# Changing a minibinder against human MGME1

The starting design is an 86-residue helical minibinder against the mitochondrial exonuclease MGME1 (UniProt Q9BQP7). All structures and binding outcomes here are computed, not measured.

Target sequence: VPQNWFPIFNPERSDKPNASDPSVPLKIPLQRNVIPSVTRVLQQTMTKQQVFLLERWKQRMILELGEDGFKEYTSNVFLQGKRFHEALESILSPQETLKERDENLLKSGYIESVQHILKDVSGVRALESAVQHETLNYIGLLDCVAEYQGKLCVIDWKTSEKPKPFIQSTFDNPLQVVAYMGAMNHDTNYSFQVQCGLIVVAYKDGSPAHPHFMDAELCSQYWTKWLLRLEEYTEKKKNQ

Starting design: SPLEELLKDIEWLLKIVEWLLKEAEELYKKGDPELALYLARMALDLAEEAARLAEETGNPELIRRAKELIERAKELIEEIERALKK

Computed backbone of the complex, before any changes:
């Protein structure tokens, strides 16, 4: 049980569309500051079991590819993920005109993988937008806020070259989503809240992406786990 | 010694499998059968790897423990899959 409990939802906010909302999705700029990001908190609070699994995977990949091959592989994975997020932001932006870059990005297997999910996405409210929790002192950059099958969600897009991604990326994905959600719901840059989450894992070969929907109750359960990770991070920093 | 290091690696792997199955069971009870299934399947893959390694050592205790975890993982997977079909 966290020592510093704080609610994930804000009862003063509506999750319903507002006719006066802007027609362009919100994109709050990420500002450089000294408070930790969601991803840094999660990275710094991995359990020994998570670290072991990550290192075991790394060793197997190095055995298969060699050290130089593994280094190139990880660089390519990072670049592909970055391009995937850029493509999704372009596709989901109502003001974006077709560009040569957009055409090349649409040839990605990852973009093919998510097409069936994108058909169910509408009402985009935010894209690549900063969130800050001023009380709990953390920041993040959420991928997307939109309706998925009629439910307003914080949507997080993940890439995977294989159907079985790393334990780290899968195990902590729900925590990342709810951390963004809780921050957004209490961030003065936003006038609405979101109570559901969606994690979408896209595959390099274009296979249908796997959606993982989280309703409000499930999000509340993961929020408690996120608060514990944040407390652990804070304690580690006090001892530096 | 190389054999002692292998035995320690197998022991650690079996502990990770137990941890994954415990996490999967908890997630299943808390209403996230999709993530629970993923973790249970990961546990099965690792348990099968541990069994293969244990067979190479000839250590009957490690072999027995690995096989027990394989069966536990399979039973959990089947239970979760039945629930997801509803």
């Amino acid at each position: 049980v966290p020592q510093n409990w704080f609610p994930i939802f804000n009862p003063e906010r509506s999750d319903k569309p507002n006719a006066s909302d802007p027609s362009v999705p919100l994109k709050i700029p990420l500002q450089r500051n000294v408070i930790p990001s969601v991803t840094r908190v999660l990275q710094q609070t991995m359990t020994k079991q998570q670290v072991f699994l990550l290192e075991r995977w790394k060793q197997r990949m190095i055995l298969e590819l060699g050290e130089d091959g593994f280094k190139e592989y990880t660089s390519n994975v990072f670049l592909q993920g970055k391009r995937f997020h850029e493509a999704l932001e372009s596709i989901l932006s109502p003001q974006e005109t077709l560009k040569e870059r957009d055409e090349n990005l649409l040839k990605s297997g990852y973009i093919e993988s998510v097409q069936h999910i994108l058909k169910d996405v509408s009402g985009v409210r935010a894209l690549e937008s900063a969130v800050q929790h001023e009380t709990l002192n953390y920041i993040g950059l959420l991928d997307c806020v939109a309706e998925y099958q009629g439910k307003l969600c914080v949507i997080d897009w993940k890439t995977s070259e294989k159907p079985k991604p790393f334990i780290q990326s899968t195990f902590d994905n729900p925590l990342q989503v709810v951390a963004y959600m809780g921050a957004m719901n209490h961030d003065t840059n936003y006038s609405f809240q979101v109570q559901c989450g969606l994690i979408v894992v896209a595959y390099k070969d274009g296979s249908p992406a796997h959606p993982h929907f989280m309703d409000a109750e499930l999000c509340s359960q993961y929020w408690t786990k996120w608060l514990l990770r944040l407390e652990e991070y804070t304690e580690k920093k006090k001892n530096q | 010694s190389p054999l002692e290091e292998l035995l320690k690696d197998i022991e650690w792997l079996l502990k990770i499998v137990e941890w994954l199955l415990k996490e999967a069971e908890e997630l299943y009870k808390k209403g996230d059968p999709e993530l629970a299934l993923y973790l249970a399947r990961m546990a099965l893959d690792l348990a099968e790897e541990a069994a293969r390694l244990a067979e190479e050592t000839g250590n009957p205790e490690l072999i027995r423990r690995a096989k027990e975890l394989i069966e536990r993982a399979k039973e959990l997977i089947e239970e979760i899959e039945r629930a997801l079909k509803k």

On binder helix 1, W12, L13 and I16 cover target Q49, F52, L53 and R56, while W19 and E23 reach target loop residue F171 and L27 meets target Y222. In the binder's loop, D32 hydrogen-bonds to target H212 and Y222. Helix 2 lays Y38, L39 and M42 along the target's K164–F171 stretch, and its E49 forms salt bridges with target R56 and R60.

Each trial changes the template, meaning the best design so far.

## 1. W19T/L39I

Carrying W19T/L39I, the binder is predicted to interact far more weakly than the template. Binder W19 and L39 both touch target F171 beforehand, and the variant cannot be placed reliably. Lost cover over that ring is a plausible cause, though the two changes cannot be separated.

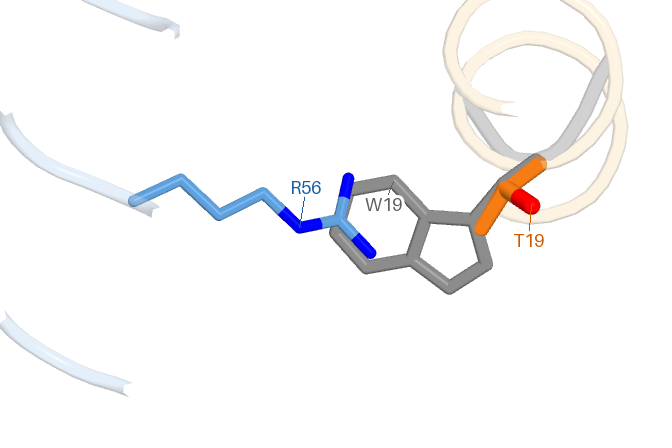
W19T with target R56, the old binder laid onto the new pose; the old side chain is gray, the new one orange and target residues blue. Throughout, dashed lines are the polar contacts of just the one model drawn; only those that persist from model to model count as bonds in the text.

## 2. D9E/W12Y/M42L

D9E/W12Y/M42L in the binder: likely a far poorer binder than the template, by prediction. In the template, D9 has no steady partner, W12 rests on target F52 and M42 on target I167. The variant's placement is uncertain, so its contacts cannot explain the drop.

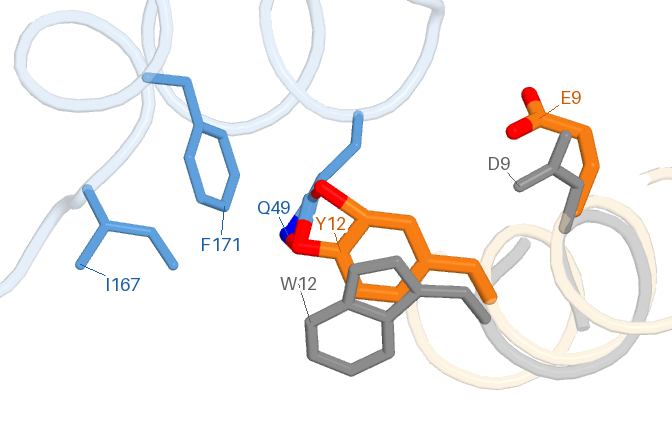
W12Y and D9E with target Q49, I167 and F171, the old binder laid onto the new pose.

## 3. K30R/D32Y/E34T/E49L

The predicted binding outcome for K30R/D32Y/E34T/E49L, relative to the template, is a loss. Again no dependable pose emerges. Leucine cannot keep binder E49's salt bridges, and tyrosine is unlikely to reproduce binder D32's hydrogen bonds, so either may contribute.

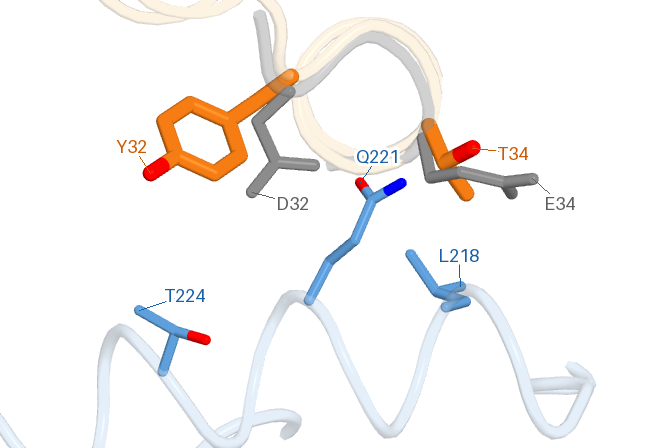
D32Y and E34T with target L218, Q221 and T224, the old binder laid onto the new pose.

## 4. D9E/W12Y/L35Y/Y38F

Against the template, D9E/W12Y/L35Y/Y38F wins slightly on predicted binding and is carried forward. The longer binder E9 reaches a salt bridge with target R56, and Y12 stays on target F52. Where L35 only grazes the surface, Y35 lies against target T170, P174 and H212 and hydrogen-bonds to the T170 backbone. Binder F38 keeps target T170 but loses K164 and P165, perhaps offsetting those additions.

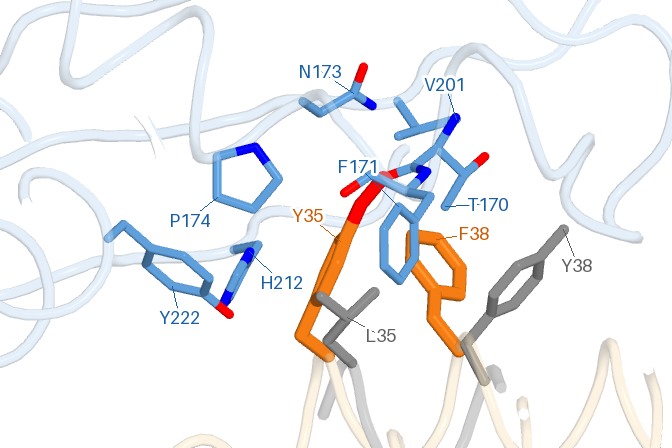
L35Y and Y38F with target T170, F171, P174 and H212.

## 5. E34D/Y35F/F38Y

Comment on E34D/Y35F/F38Y: seems to help predicted binding greatly, and becomes the template. Binder D34 settles against target H212, which E34 only brushes. F35 gives up the backbone hydrogen bond and nestles among target F171, P174 and H212, while Y38 regains target P165. A plain ring may suit that largely nonpolar pocket, but no change is isolated here.

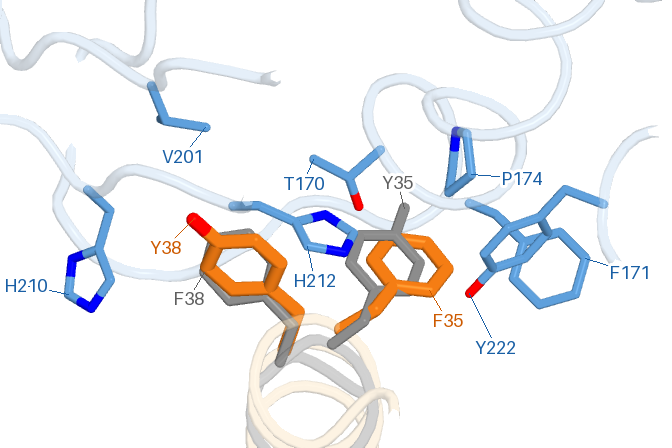
Y35F and F38Y with target T170, F171, P174 and H212.

## 6. L46F

Carrying L46F, the binder has a far weaker modelled interaction than the template. Either side chain at this helix 2 position touches target L53. Elsewhere, binder M42 trades target F166 for F171, and binder R52 nears the like-charged target K164. The ring may force an awkward adjustment in these surroundings.

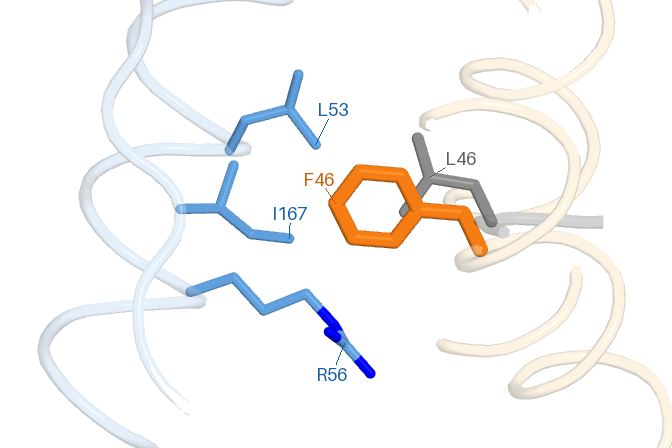
L46F with target L53, R56 and I167.

## 7. D34E/F35L/Y38W

D34E/F35L/Y38W in the binder: expected to bind more poorly than the template. Binder E34 keeps target H212, and W38 covers target P165 and T170. L35 touches target T170 and P174 but lacks the ring's contacts with F171 and H212, suggesting an underfilled pocket.

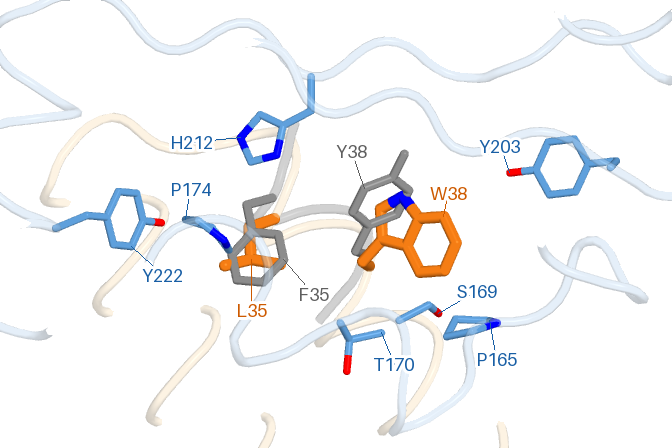
Y38W and F35L with target P165, T170, P174 and H212.

## 8. D34W/F35Y

The computed binding outcome for D34W/F35Y, compared with the template, is a large loss. Binder position 34 moves from target H212 to H210, and Y35 hydrogen-bonds to the backbone of target T170 and F171. Meanwhile binder L13 leaves target R56, and L27 and D32 stop packing against target Y222. The new bonds may come at the expense of the wider fit.

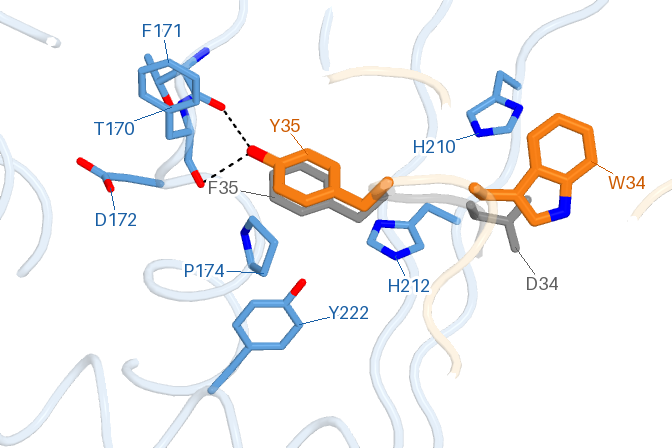
F35Y and D34W with target T170, F171, H210 and H212.

## 9. Y12E/I16S/L46F

Against the template, Y12E/I16S/L46F is predicted to win on binding, and all three changes are kept. On helix 1, E12 still touches target F52, while the small S16 retains only target L53. Binder F46 now spreads across target L53, R56 and F166, although binder W19 and L39 leave target F171.

Since L46F alone fares badly in trial 6, context matters. Trimming helix 1 may make room for the ring, or the helix 1 changes may help in their own right.

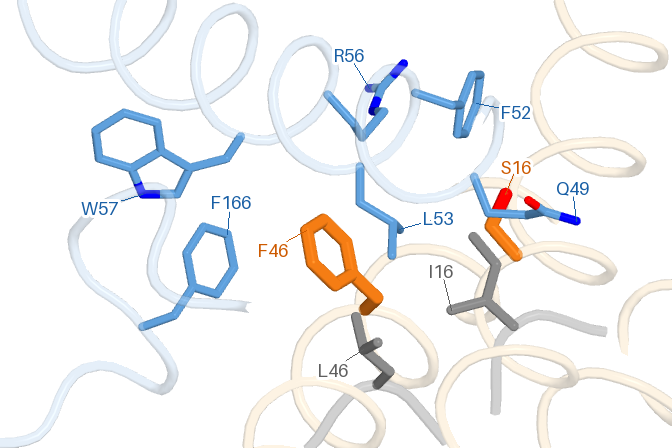
I16S and L46F with target F52, L53, R56 and F166.

## 10. F46I

Comment on F46I: seems not to matter for predicted binding, so F46 stays. Binder I46 reaches only target L53, but E9 gains a salt bridge to target R60 and L13 returns to target R56. These contacts may compensate, and an aromatic ring appears optional here.

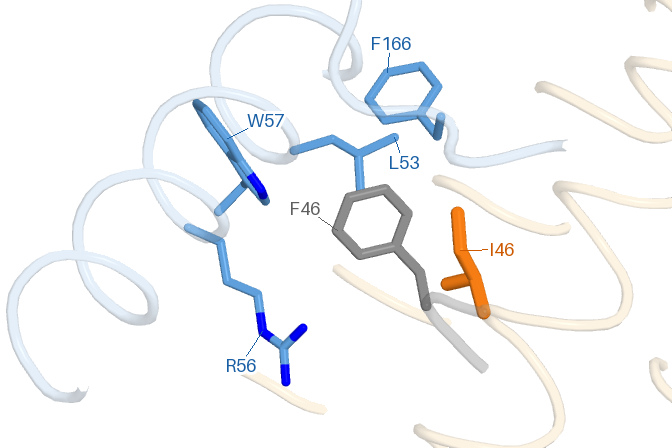
F46I with target L53, R56, W57 and F166.

## 11. E12D/D34W/F35L

Carrying E12D/D34W/F35L, the binder is predicted to hold the target far more weakly than the template does. Binder D12 keeps target F52, but W34 leans on target H210 without D34's hydrogen bond. L35 again loses target F171 and H212, and packing against target Y222 falls away. As in trial 7, leucine may be too small.

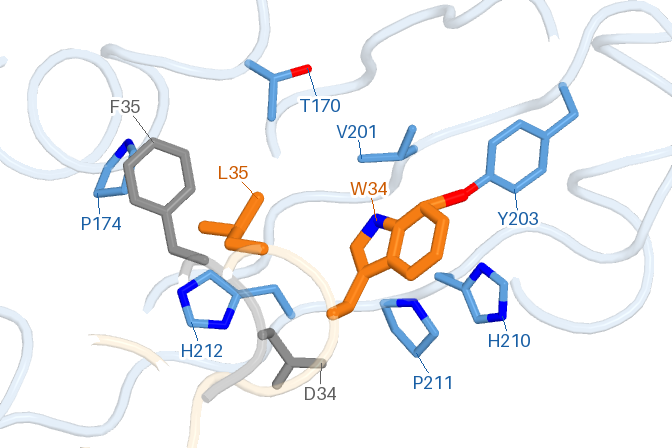
F35L and D34W with target T170, P174, H210 and H212.

## 12. E12D/D34W/Y38F

E12D/D34W/Y38F in the binder: modelled as a poorer binder than the template. D12 remains on target F52, and W34 touches target H212 but drops the hydrogen bond to H210. Binder F38 leaves target T170 and merely skims F166 and S169. Either lost contact could matter.

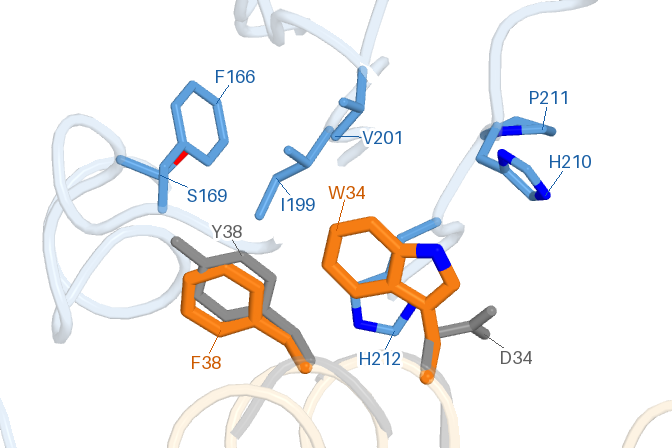
D34W and Y38F with target F166, S169, H210 and H212.

## 13. F35Y

The predicted binding outcome for F35Y, set beside the template, is a loss. Binder Y35 keeps target F171, P174 and H212 and adds a hydrogen bond to the F171 backbone, while binder L20 leaves target L53. The bond may not repay the cost of stripping water from the hydroxyl.

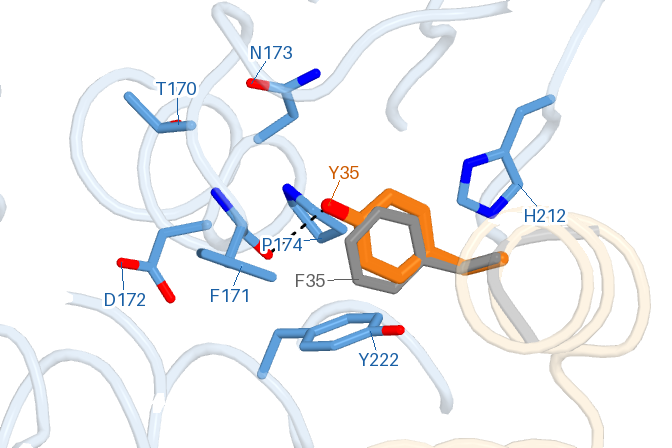
F35Y with target F171, P174 and H212.

## 14. D34W/E49D

Against the template, D34W/E49D wins on computed binding and is carried forward. Binder W34 lies against both target H210 and H212 and preserves the hydrogen bond to H210. The shorter binder D49 keeps both salt bridges and also packs against target R60.

In trials 8, 11 and 12, W34 touches one histidine or the other and lacks that bond. Its fuller fit here may help, but E49D could equally account for the gain.

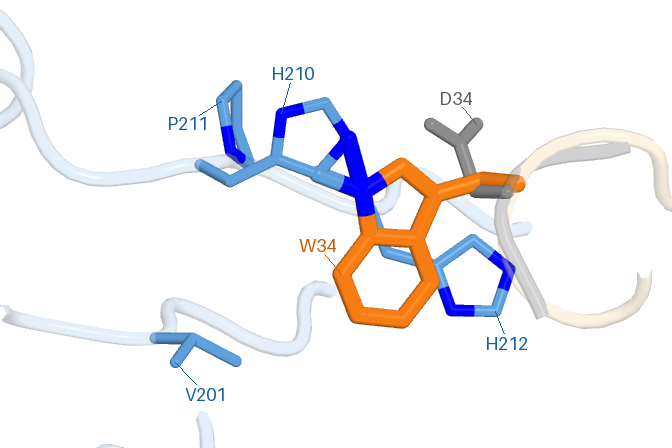
D34W with target V201, H210, P211 and H212.

## 15. R41F/D45E

Comment on R41F/D45E: seems to hurt predicted binding badly. On helix 2, F41 makes fuller contact with target P165 than R41 does. E45, however, loses D45's salt bridge to target R60 and its contact with target F166. The charge is unchanged, so the acid's length may matter, though R41F could also be responsible.

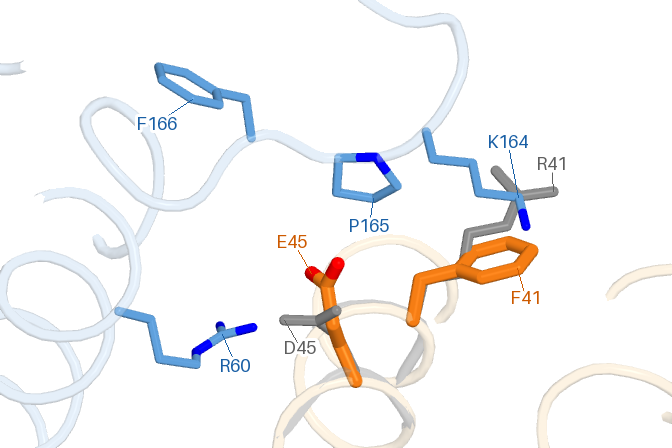
R41F and D45E with target R60, K164, P165 and F166.

## 16. K30M/F35Y

Carrying K30M/F35Y, the binder roughly matches the template in predicted binding, and neither change is kept. At the end of helix 1, K30 scarcely reaches target Q221, whereas M30 makes a backbone hydrogen bond to it and touches target Y222 and K225. Binder Y35 bonds to the target T170 backbone but loses F171 and H212. The rearranged contacts bring no clear net benefit.

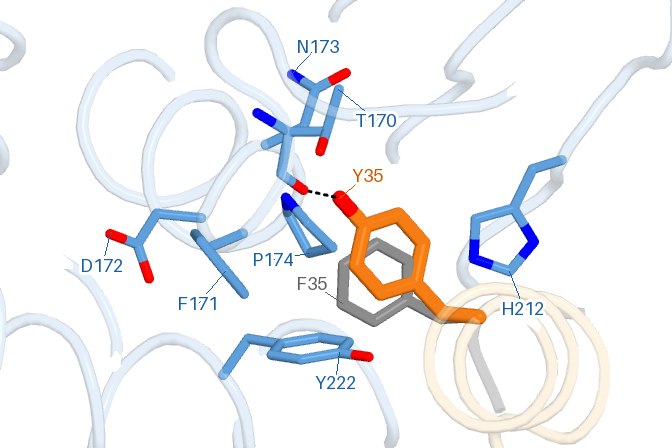
F35Y with target T170, F171, P174 and H212.

## 17. F35Y

F35Y in the binder: predicted to be on par with the template, which stays. Binder Y35 hydrogen-bonds to the backbone of target T170 and F171 and keeps P174 and H212, but no longer packs against F171. Read with trial 13, this suggests that the hydroxyl at best breaks even, depending on its surroundings.

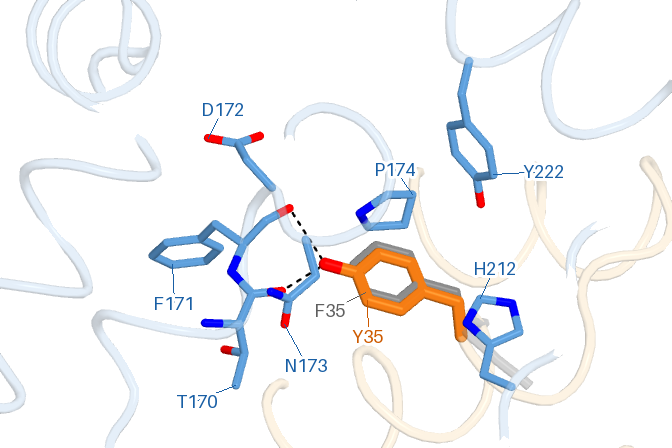
F35Y with target T170, F171, P174 and H212.

## The best design and what the target wants

The best design comes from trial 14 and carries D9E/W12E/I16S/E34W/L35F/L46F/E49D relative to the start. It is predicted to bind far better, with a confidently modelled interface.

Final design: SPLEELLKEIEELLKSVEWLLKEAEELYKKGDPWFALYLARMALDFAEDAARLAEETGNPELIRRAKELIERAKELIEEIERALKK

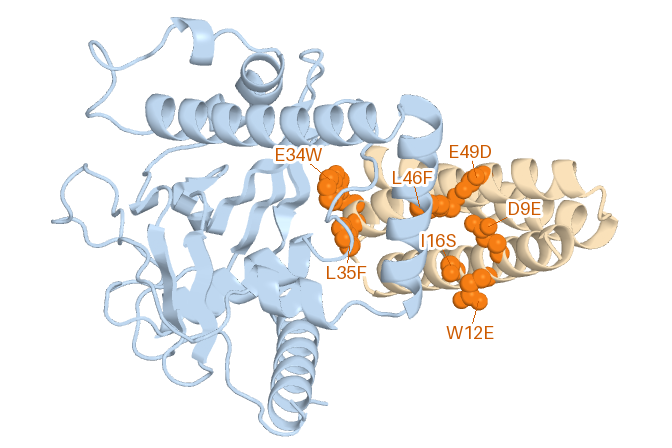
The whole final complex, with the target pale blue, the binder pale orange and side chains that differ from the start as orange spheres.

The predictions favor an aromatic ring at binder position 35, in the pocket formed by target F171, P174 and H212. Phenylalanine is the safest choice, since swapping in tyrosine alone ties or loses. Nearby, the favored design has binder D32 hydrogen-bonded to target H212 and Y222, W34 spanning target H210 and H212, and Y38 against target P165. Nonpolar binder L20 and M42 cover target F171, and L27 covers target Y222.

Opposite target R56 and R60, the predictions favor acids: binder E9, D45 and D49. Target L53 takes a hydrophobic partner at binder position 46, where phenylalanine and isoleucine serve about equally alongside binder E12 and S16.

The clearest thing to avoid is binder F46 while the bulkier Y12 and I16 remain. Grouped changes also argue, less firmly, against shrinking binder F35 to leucine, lengthening D45, or giving up W19, D32, M42 or the acid at 49. Added hydrogen bonds alone do not ensure better predicted binding; the surrounding fit appears to matter as much.